# Tuning a minibinder against a putative DNA glycosylase

The target is a putative 3-methyladenine DNA glycosylase, a type of enzyme that removes damaged bases from DNA. Its binding site combines a positively charged loop with hydrophobic side chains on neighboring strands, loops and helix.

Target sequence, possibly one domain of the protein: MKLDRSFYEQDTITVAQALLGCLLVSDIGGKDERTAGIIVETEAYRGENDPGSHAYKGKTKRNQTMYRKAGRAYIYLIYGKHFLFNVVTENPGTPGAVLVRALEPVLGIETMKQRRATPNIFNLTTGPGKLTQALGITIVHNGVDITGDLIWVEPYTTCEIQSSSRIGVTDNQMLRFFINQNKFVSNQ

Starting binder, 63 residues long: METLEELYNRLGDLLLDAAPVSPAMFERVWRAYQEFARRHPPSDLEGFARFLDRYERIVAAAQ

On the target, Lys61 and Arg62 supply the charge. Leu77, His82 and Phe83 lie in strands, Tyr79 and Gly80 in a loop, and Ile139 and Val140 in a helix. The binder meets them mainly with its first two helices.

All structures and binding effects here are computed, and none has been tested experimentally. Each trial is compared with the parent sequence, meaning the best design so far.

## Trial 1: Trp30Leu

For Trp30Leu, the model expects binding to fall sharply. In the binder's second helix, Trp30 rests against target Leu77 and Phe83. With leucine, the binder can no longer be placed reliably, suggesting that the starting interface depends on the large ring. The parent sequence stays.

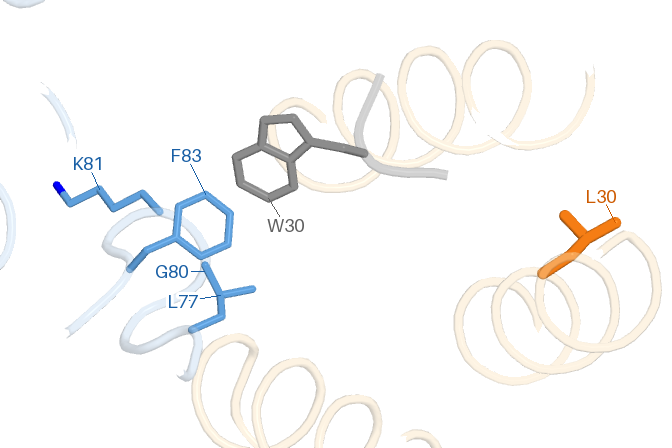
Trp30Leu overlaid on the earlier pose, with the old side chain gray, the new one orange, and target Leu77, Gly80, Lys81 and Phe83 blue. Throughout, dashed lines are the polar contacts of just the one model drawn; only those that persist from model to model count as bonds in the text.

## Trial 2: Leu16Trp

The short version for Leu16Trp: likely worse binding. Leu16, in the binder's first helix, fits against target Ile139 and Asn142. Tryptophan may be too bulky there, though the variant yields no dependable pose to check. Leu16 remains.

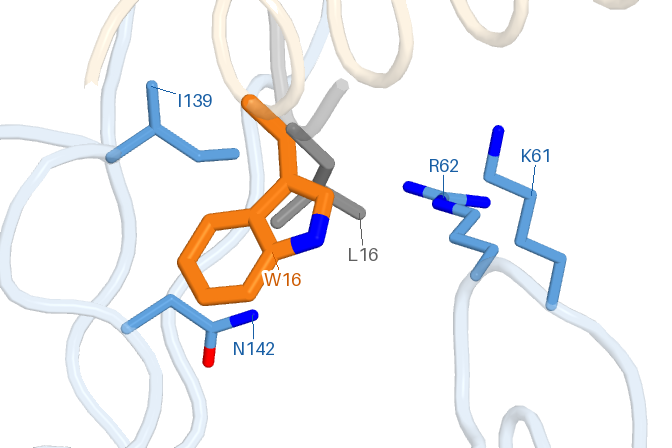
Leu16Trp with target Lys61, Arg62, Ile139 and Asn142.

## Trial 3: Leu11Phe

Leu11Phe is expected to weaken binding. The binder's Leu11 meets target Leu77 from the first helix. Phenylalanine is also hydrophobic, but leaves the binder's placement uncertain, perhaps because a rigid ring fits this space poorly. The mutation is dropped.

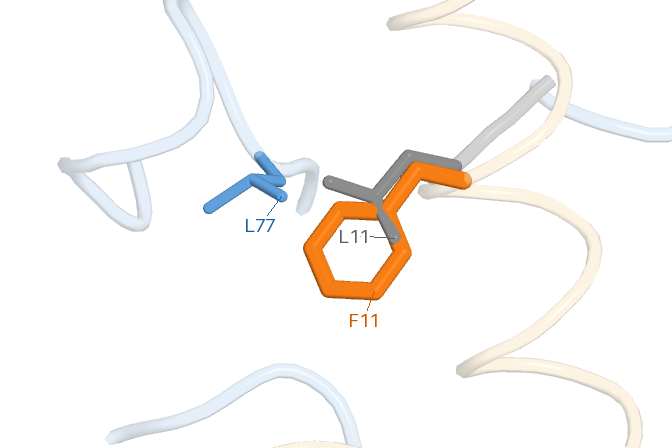
Leu11Phe with target Leu77.

## Trial 4: Tyr8Leu, Tyr33Phe and Gln34Glu

With Tyr8Leu, Tyr33Phe and Gln34Glu installed, the design is predicted to be a superior binder. On the first helix, Tyr8 lies against target Tyr79 and Gly80, whereas Leu8 meets Leu77 and Tyr79. On the second, position 33 loses its hydroxyl and moves from target Gly80 to Tyr79. Glu34 grazes target His82, where glutamine has no steady partner.

The whole binder also shifts. Its Asp13 takes over from Asp17 in a salt bridge to target Lys61. Binder Leu16 gains target Val140 as Ala19 eases away from it, and binder Trp30 gains target His82. Better hydrophobic packing may explain the gain, but no single mutation can take credit. All three enter the parent sequence.

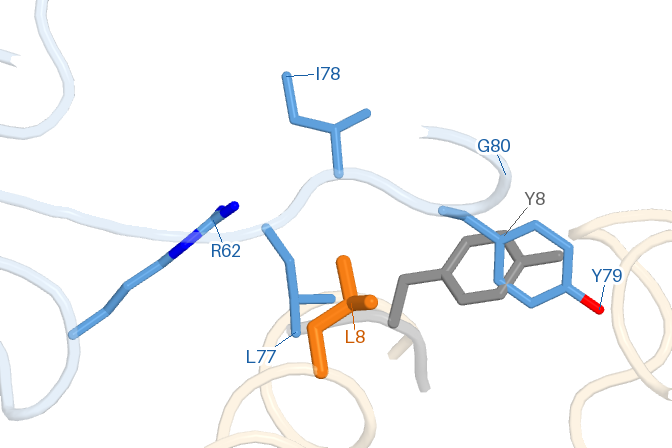
Tyr8Leu with target Arg62, Leu77, Ile78, Tyr79 and Gly80.

## Trial 5: Glu5Ser and Asn9Tyr

Under Glu5Ser and Asn9Tyr, the predicted interface becomes much weaker. Both original residues sit on the first helix against target Arg62, and the variant has no trustworthy pose. Removing a negative charge near arginine could hurt, as could crowding it with a ring. Neither mutation is kept.

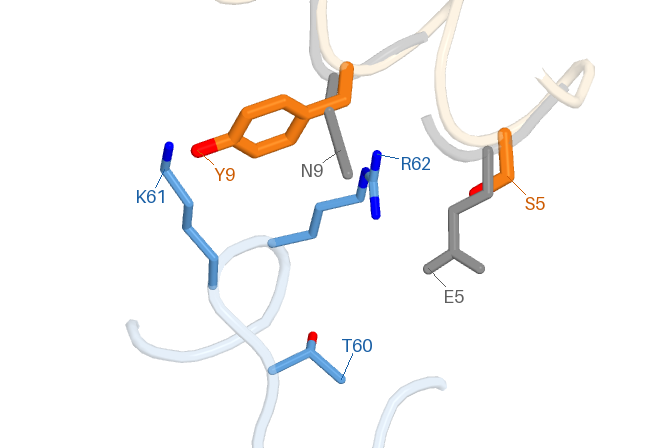
Glu5Ser and Asn9Tyr with target Thr60, Lys61 and Arg62.

## Trial 6: Asn9Glu

For Asn9Glu, the model expects binding to rise. Like asparagine, glutamate leans on target Arg62, but it adds a hydrogen bond to that residue's backbone. Its longer reach and negative charge plausibly suit this basic loop. Glu9 is carried forward.

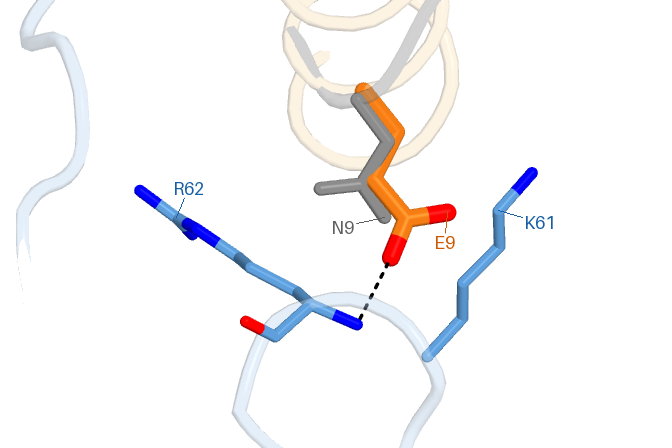
Asn9Glu with target Lys61 and Arg62.

## Trial 7: Ala19Ile

The short version for Ala19Ile: likely much worse binding. Ala19, late in the first helix, only brushes target Val140. Isoleucine makes fuller contact, but binder Leu15 loses target Ile139 and binder Phe26 loses target Val140. The new contact seems to come at its neighbors' expense, so the parent sequence stands.

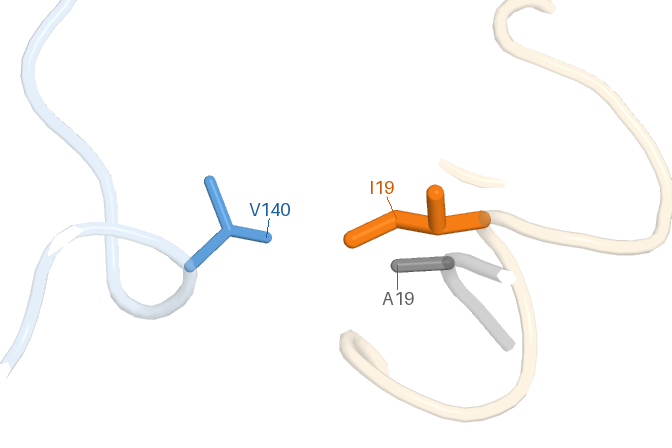
Ala19Ile with target Val140.

## Trial 8: Gly12Glu

Gly12Glu is expected to improve binding. Lacking a side chain, this first-helix glycine scarcely reaches target Leu77. Glutamate forms a salt bridge with target Arg62, hydrogen-bonds to the backbone of Leu77, and nestles against Leu77 and Ile139. It appears to fill a vacancy, with its carbon stem on hydrophobic surface and its charged tip among polar partners. Glu12 joins the parent sequence.

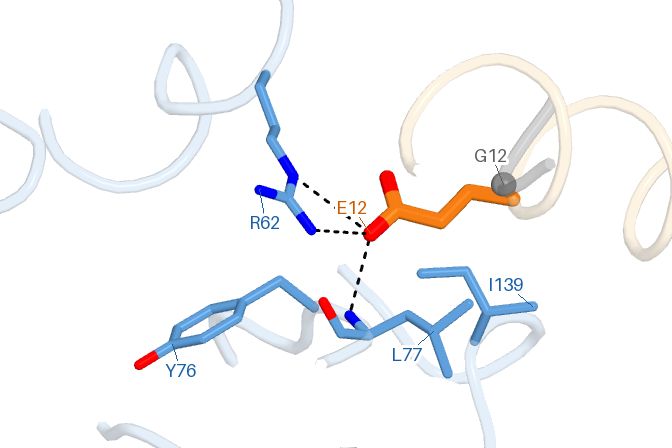
Gly12Glu with target Arg62, Tyr76, Leu77 and Ile139.

## Trial 9: Glu9Asn and Glu12Leu

With Glu9Asn and Glu12Leu installed, the design is predicted to be a far inferior binder. Glu9 now lies against target Lys61, while asparagine returns to Arg62. Leu12 retains target Ile139 but loses the salt bridge and backbone hydrogen bond, and binder Leu8 slips off target Leu77. The missing polar bonds are a likely cause, though either mutation may contribute. Both glutamates stay.

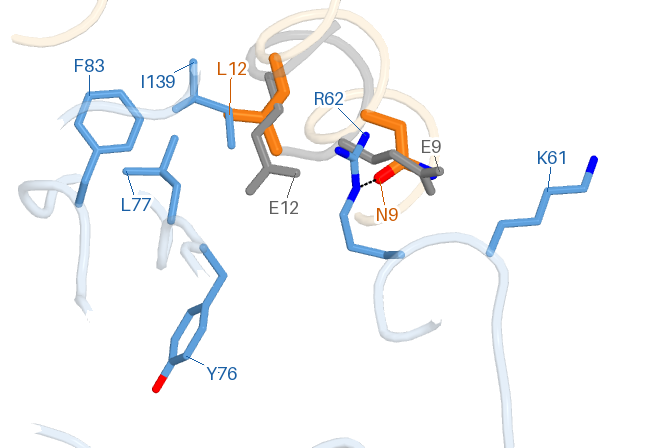
Glu9Asn and Glu12Leu with target Lys61, Arg62, Tyr76, Leu77, Phe83 and Ile139.

## Trial 10: Glu12Phe

Under Glu12Phe, the modeled interface becomes much weaker. Phenylalanine touches target Ile139 but cannot reproduce glutamate's bonds to Arg62 and Leu77. Binder Leu8 also loses target Leu77, and binder Trp30 loses target His82. With position 12 changed alone, this is clearer evidence that hydrophobic bulk cannot replace the carboxylate. Glu12 is retained.

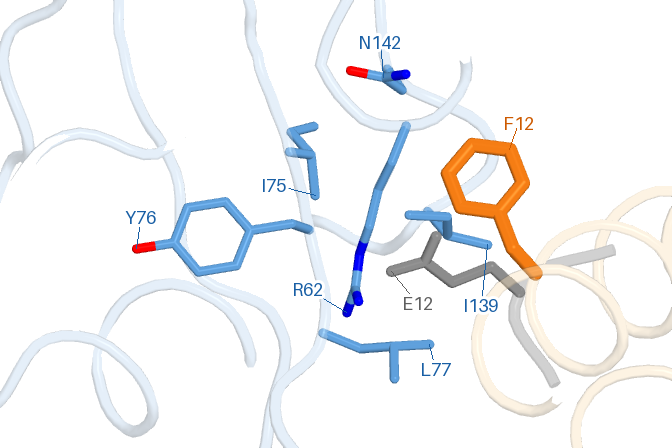
Glu12Phe with target Arg62, Ile75, Tyr76, Leu77, Ile139 and Asn142.

## Trial 11: Glu5Asp

For Glu5Asp, the model expects binding to hold about steady. In this parent sequence, Glu5 forms a salt bridge with target Arg62, and the shorter aspartate preserves it. Binder Leu4 loses contact with target Tyr79, apparently at little cost. Glu5 stays.

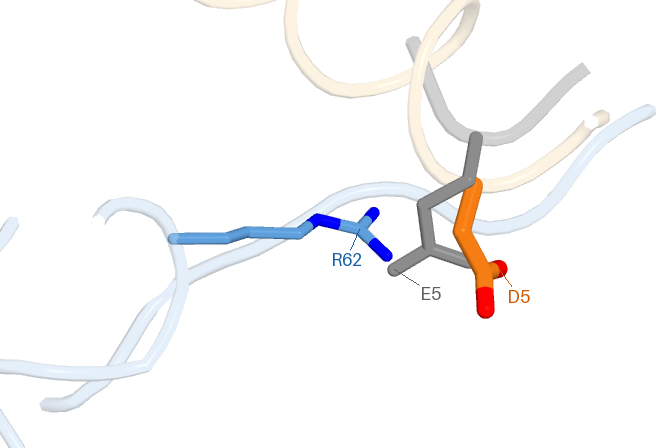
Glu5Asp with target Arg62.

## Trial 12: Ala19Tyr and Trp30Leu

The short version for Ala19Tyr with Trp30Leu: likely better binding. Tyr19 settles onto target Val140, which alanine only skims. Leu30 keeps target Phe83 but gives up tryptophan's contacts with Leu77 and His82. Meanwhile, target Leu77 gains binder Phe33 and loses binder Leu8.

Trp30Leu alone fares very badly in the starting design, so context matters. Tyr19, the mutations adopted earlier, or both may make the large ring dispensable. Tyr19 also spares the neighboring contacts lost with Ile19, hinting that shape matters more than size there. Both mutations are kept.

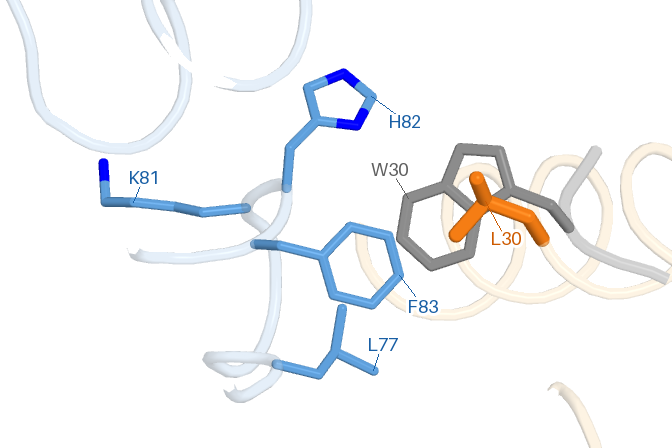
Trp30Leu with target Leu77, Lys81, His82 and Phe83.

## Trial 13: Thr3Ser

Thr3Ser is expected to leave binding roughly as is. Position 3 lies in the binder's opening loop, where neither residue contacts the target consistently, so the lost methyl group probably matters little. The parent sequence is unchanged.

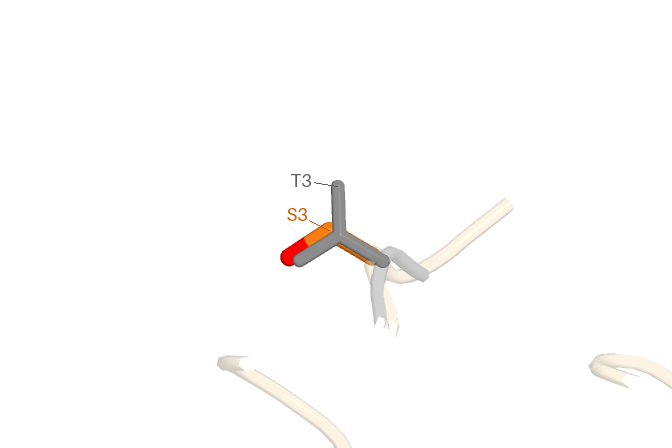
Thr3Ser, with no target residue close enough to draw.

## Trial 14: Glu5Asp

With Glu5Asp installed in the newer parent sequence, the design is predicted to be a roughly equivalent binder. Either acid now makes only glancing contact with target Arg62, which may explain why length makes so little difference. Glu5 again remains.

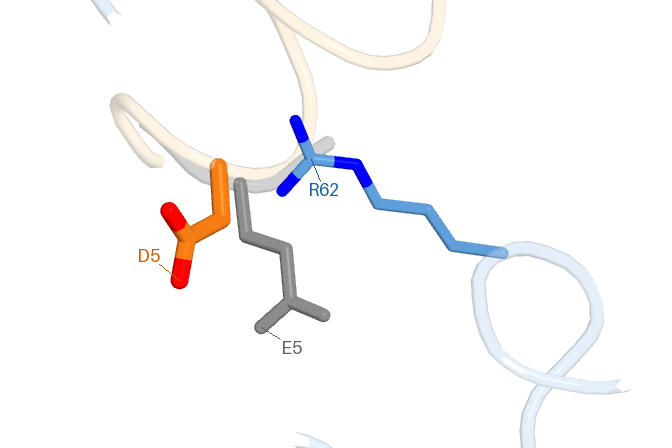
Glu5Asp with target Arg62.

## Trial 15: Pro20Arg

Under Pro20Arg, the predicted interface becomes stronger. Neither residue at this first-helix position has a lasting target contact, and binder Leu4 loses target Tyr79, so the contacts do not explain the gain. Proline lacks the backbone hydrogen used in helical bonding, and replacing it might steady the helix. Arg20 is adopted.

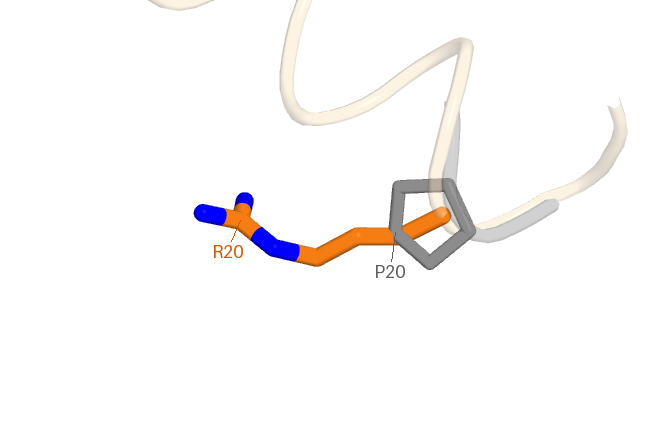
Pro20Arg, with no target residue close enough to draw.

## What this target wants from a binder

The best design carries Tyr8Leu, Asn9Glu, Gly12Glu, Ala19Tyr, Pro20Arg, Trp30Leu, Tyr33Phe and Gln34Glu. It is predicted to bind far better than the start, with a confidently modeled interface.

Final sequence: METLEELLERLEDLLLDAYRVSPAMFERVLRAFEEFARRHPPSDLEGFARFLDRYERIVAAAQ

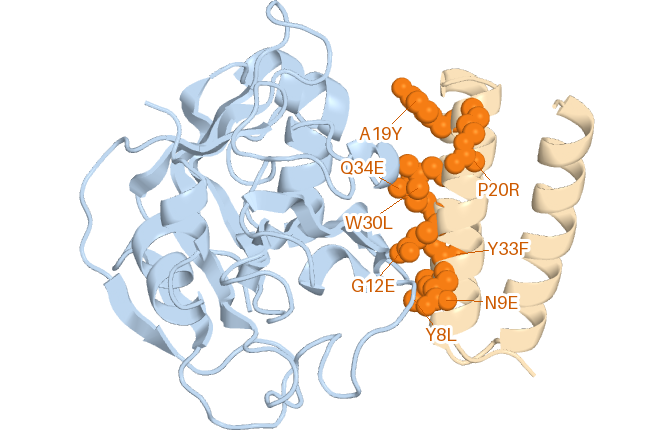
The final complex, with the target pale blue, the binder pale orange and the side chains that differ from the start as orange spheres.

The predictions favor acidic residues facing the target's basic loop. The best supported is binder Glu12, which links target Arg62 with the backbone of Leu77. Beside it, binder Glu9 rests on target Arg62, and binder Asp13 pairs with target Lys61.

They also favor hydrophobic coverage of the neighboring surface. Binder Leu11 covers target Leu77, while binder Leu15 and Leu30 meet target Phe83. The binder's Leu16, Tyr19 and Phe26 gather around the target's Ile139 and Val140. Target Tyr79 is a hub, surrounded by binder Leu8, Phe33, Ala37, Pro42 and Phe48 and hydrogen-bonded to the backbone of binder His40. Nearby, binder Glu34 hydrogen-bonds to target His82.

The predictions disfavor hydrophobic replacements for binder Glu12, phenylalanine at 11, tryptophan at 16, isoleucine at 19, and serine at 5 combined with tyrosine at 9. Shrinking Trp30 to leucine is favored only alongside other changes, so it needs to be judged in the sequence that will carry it.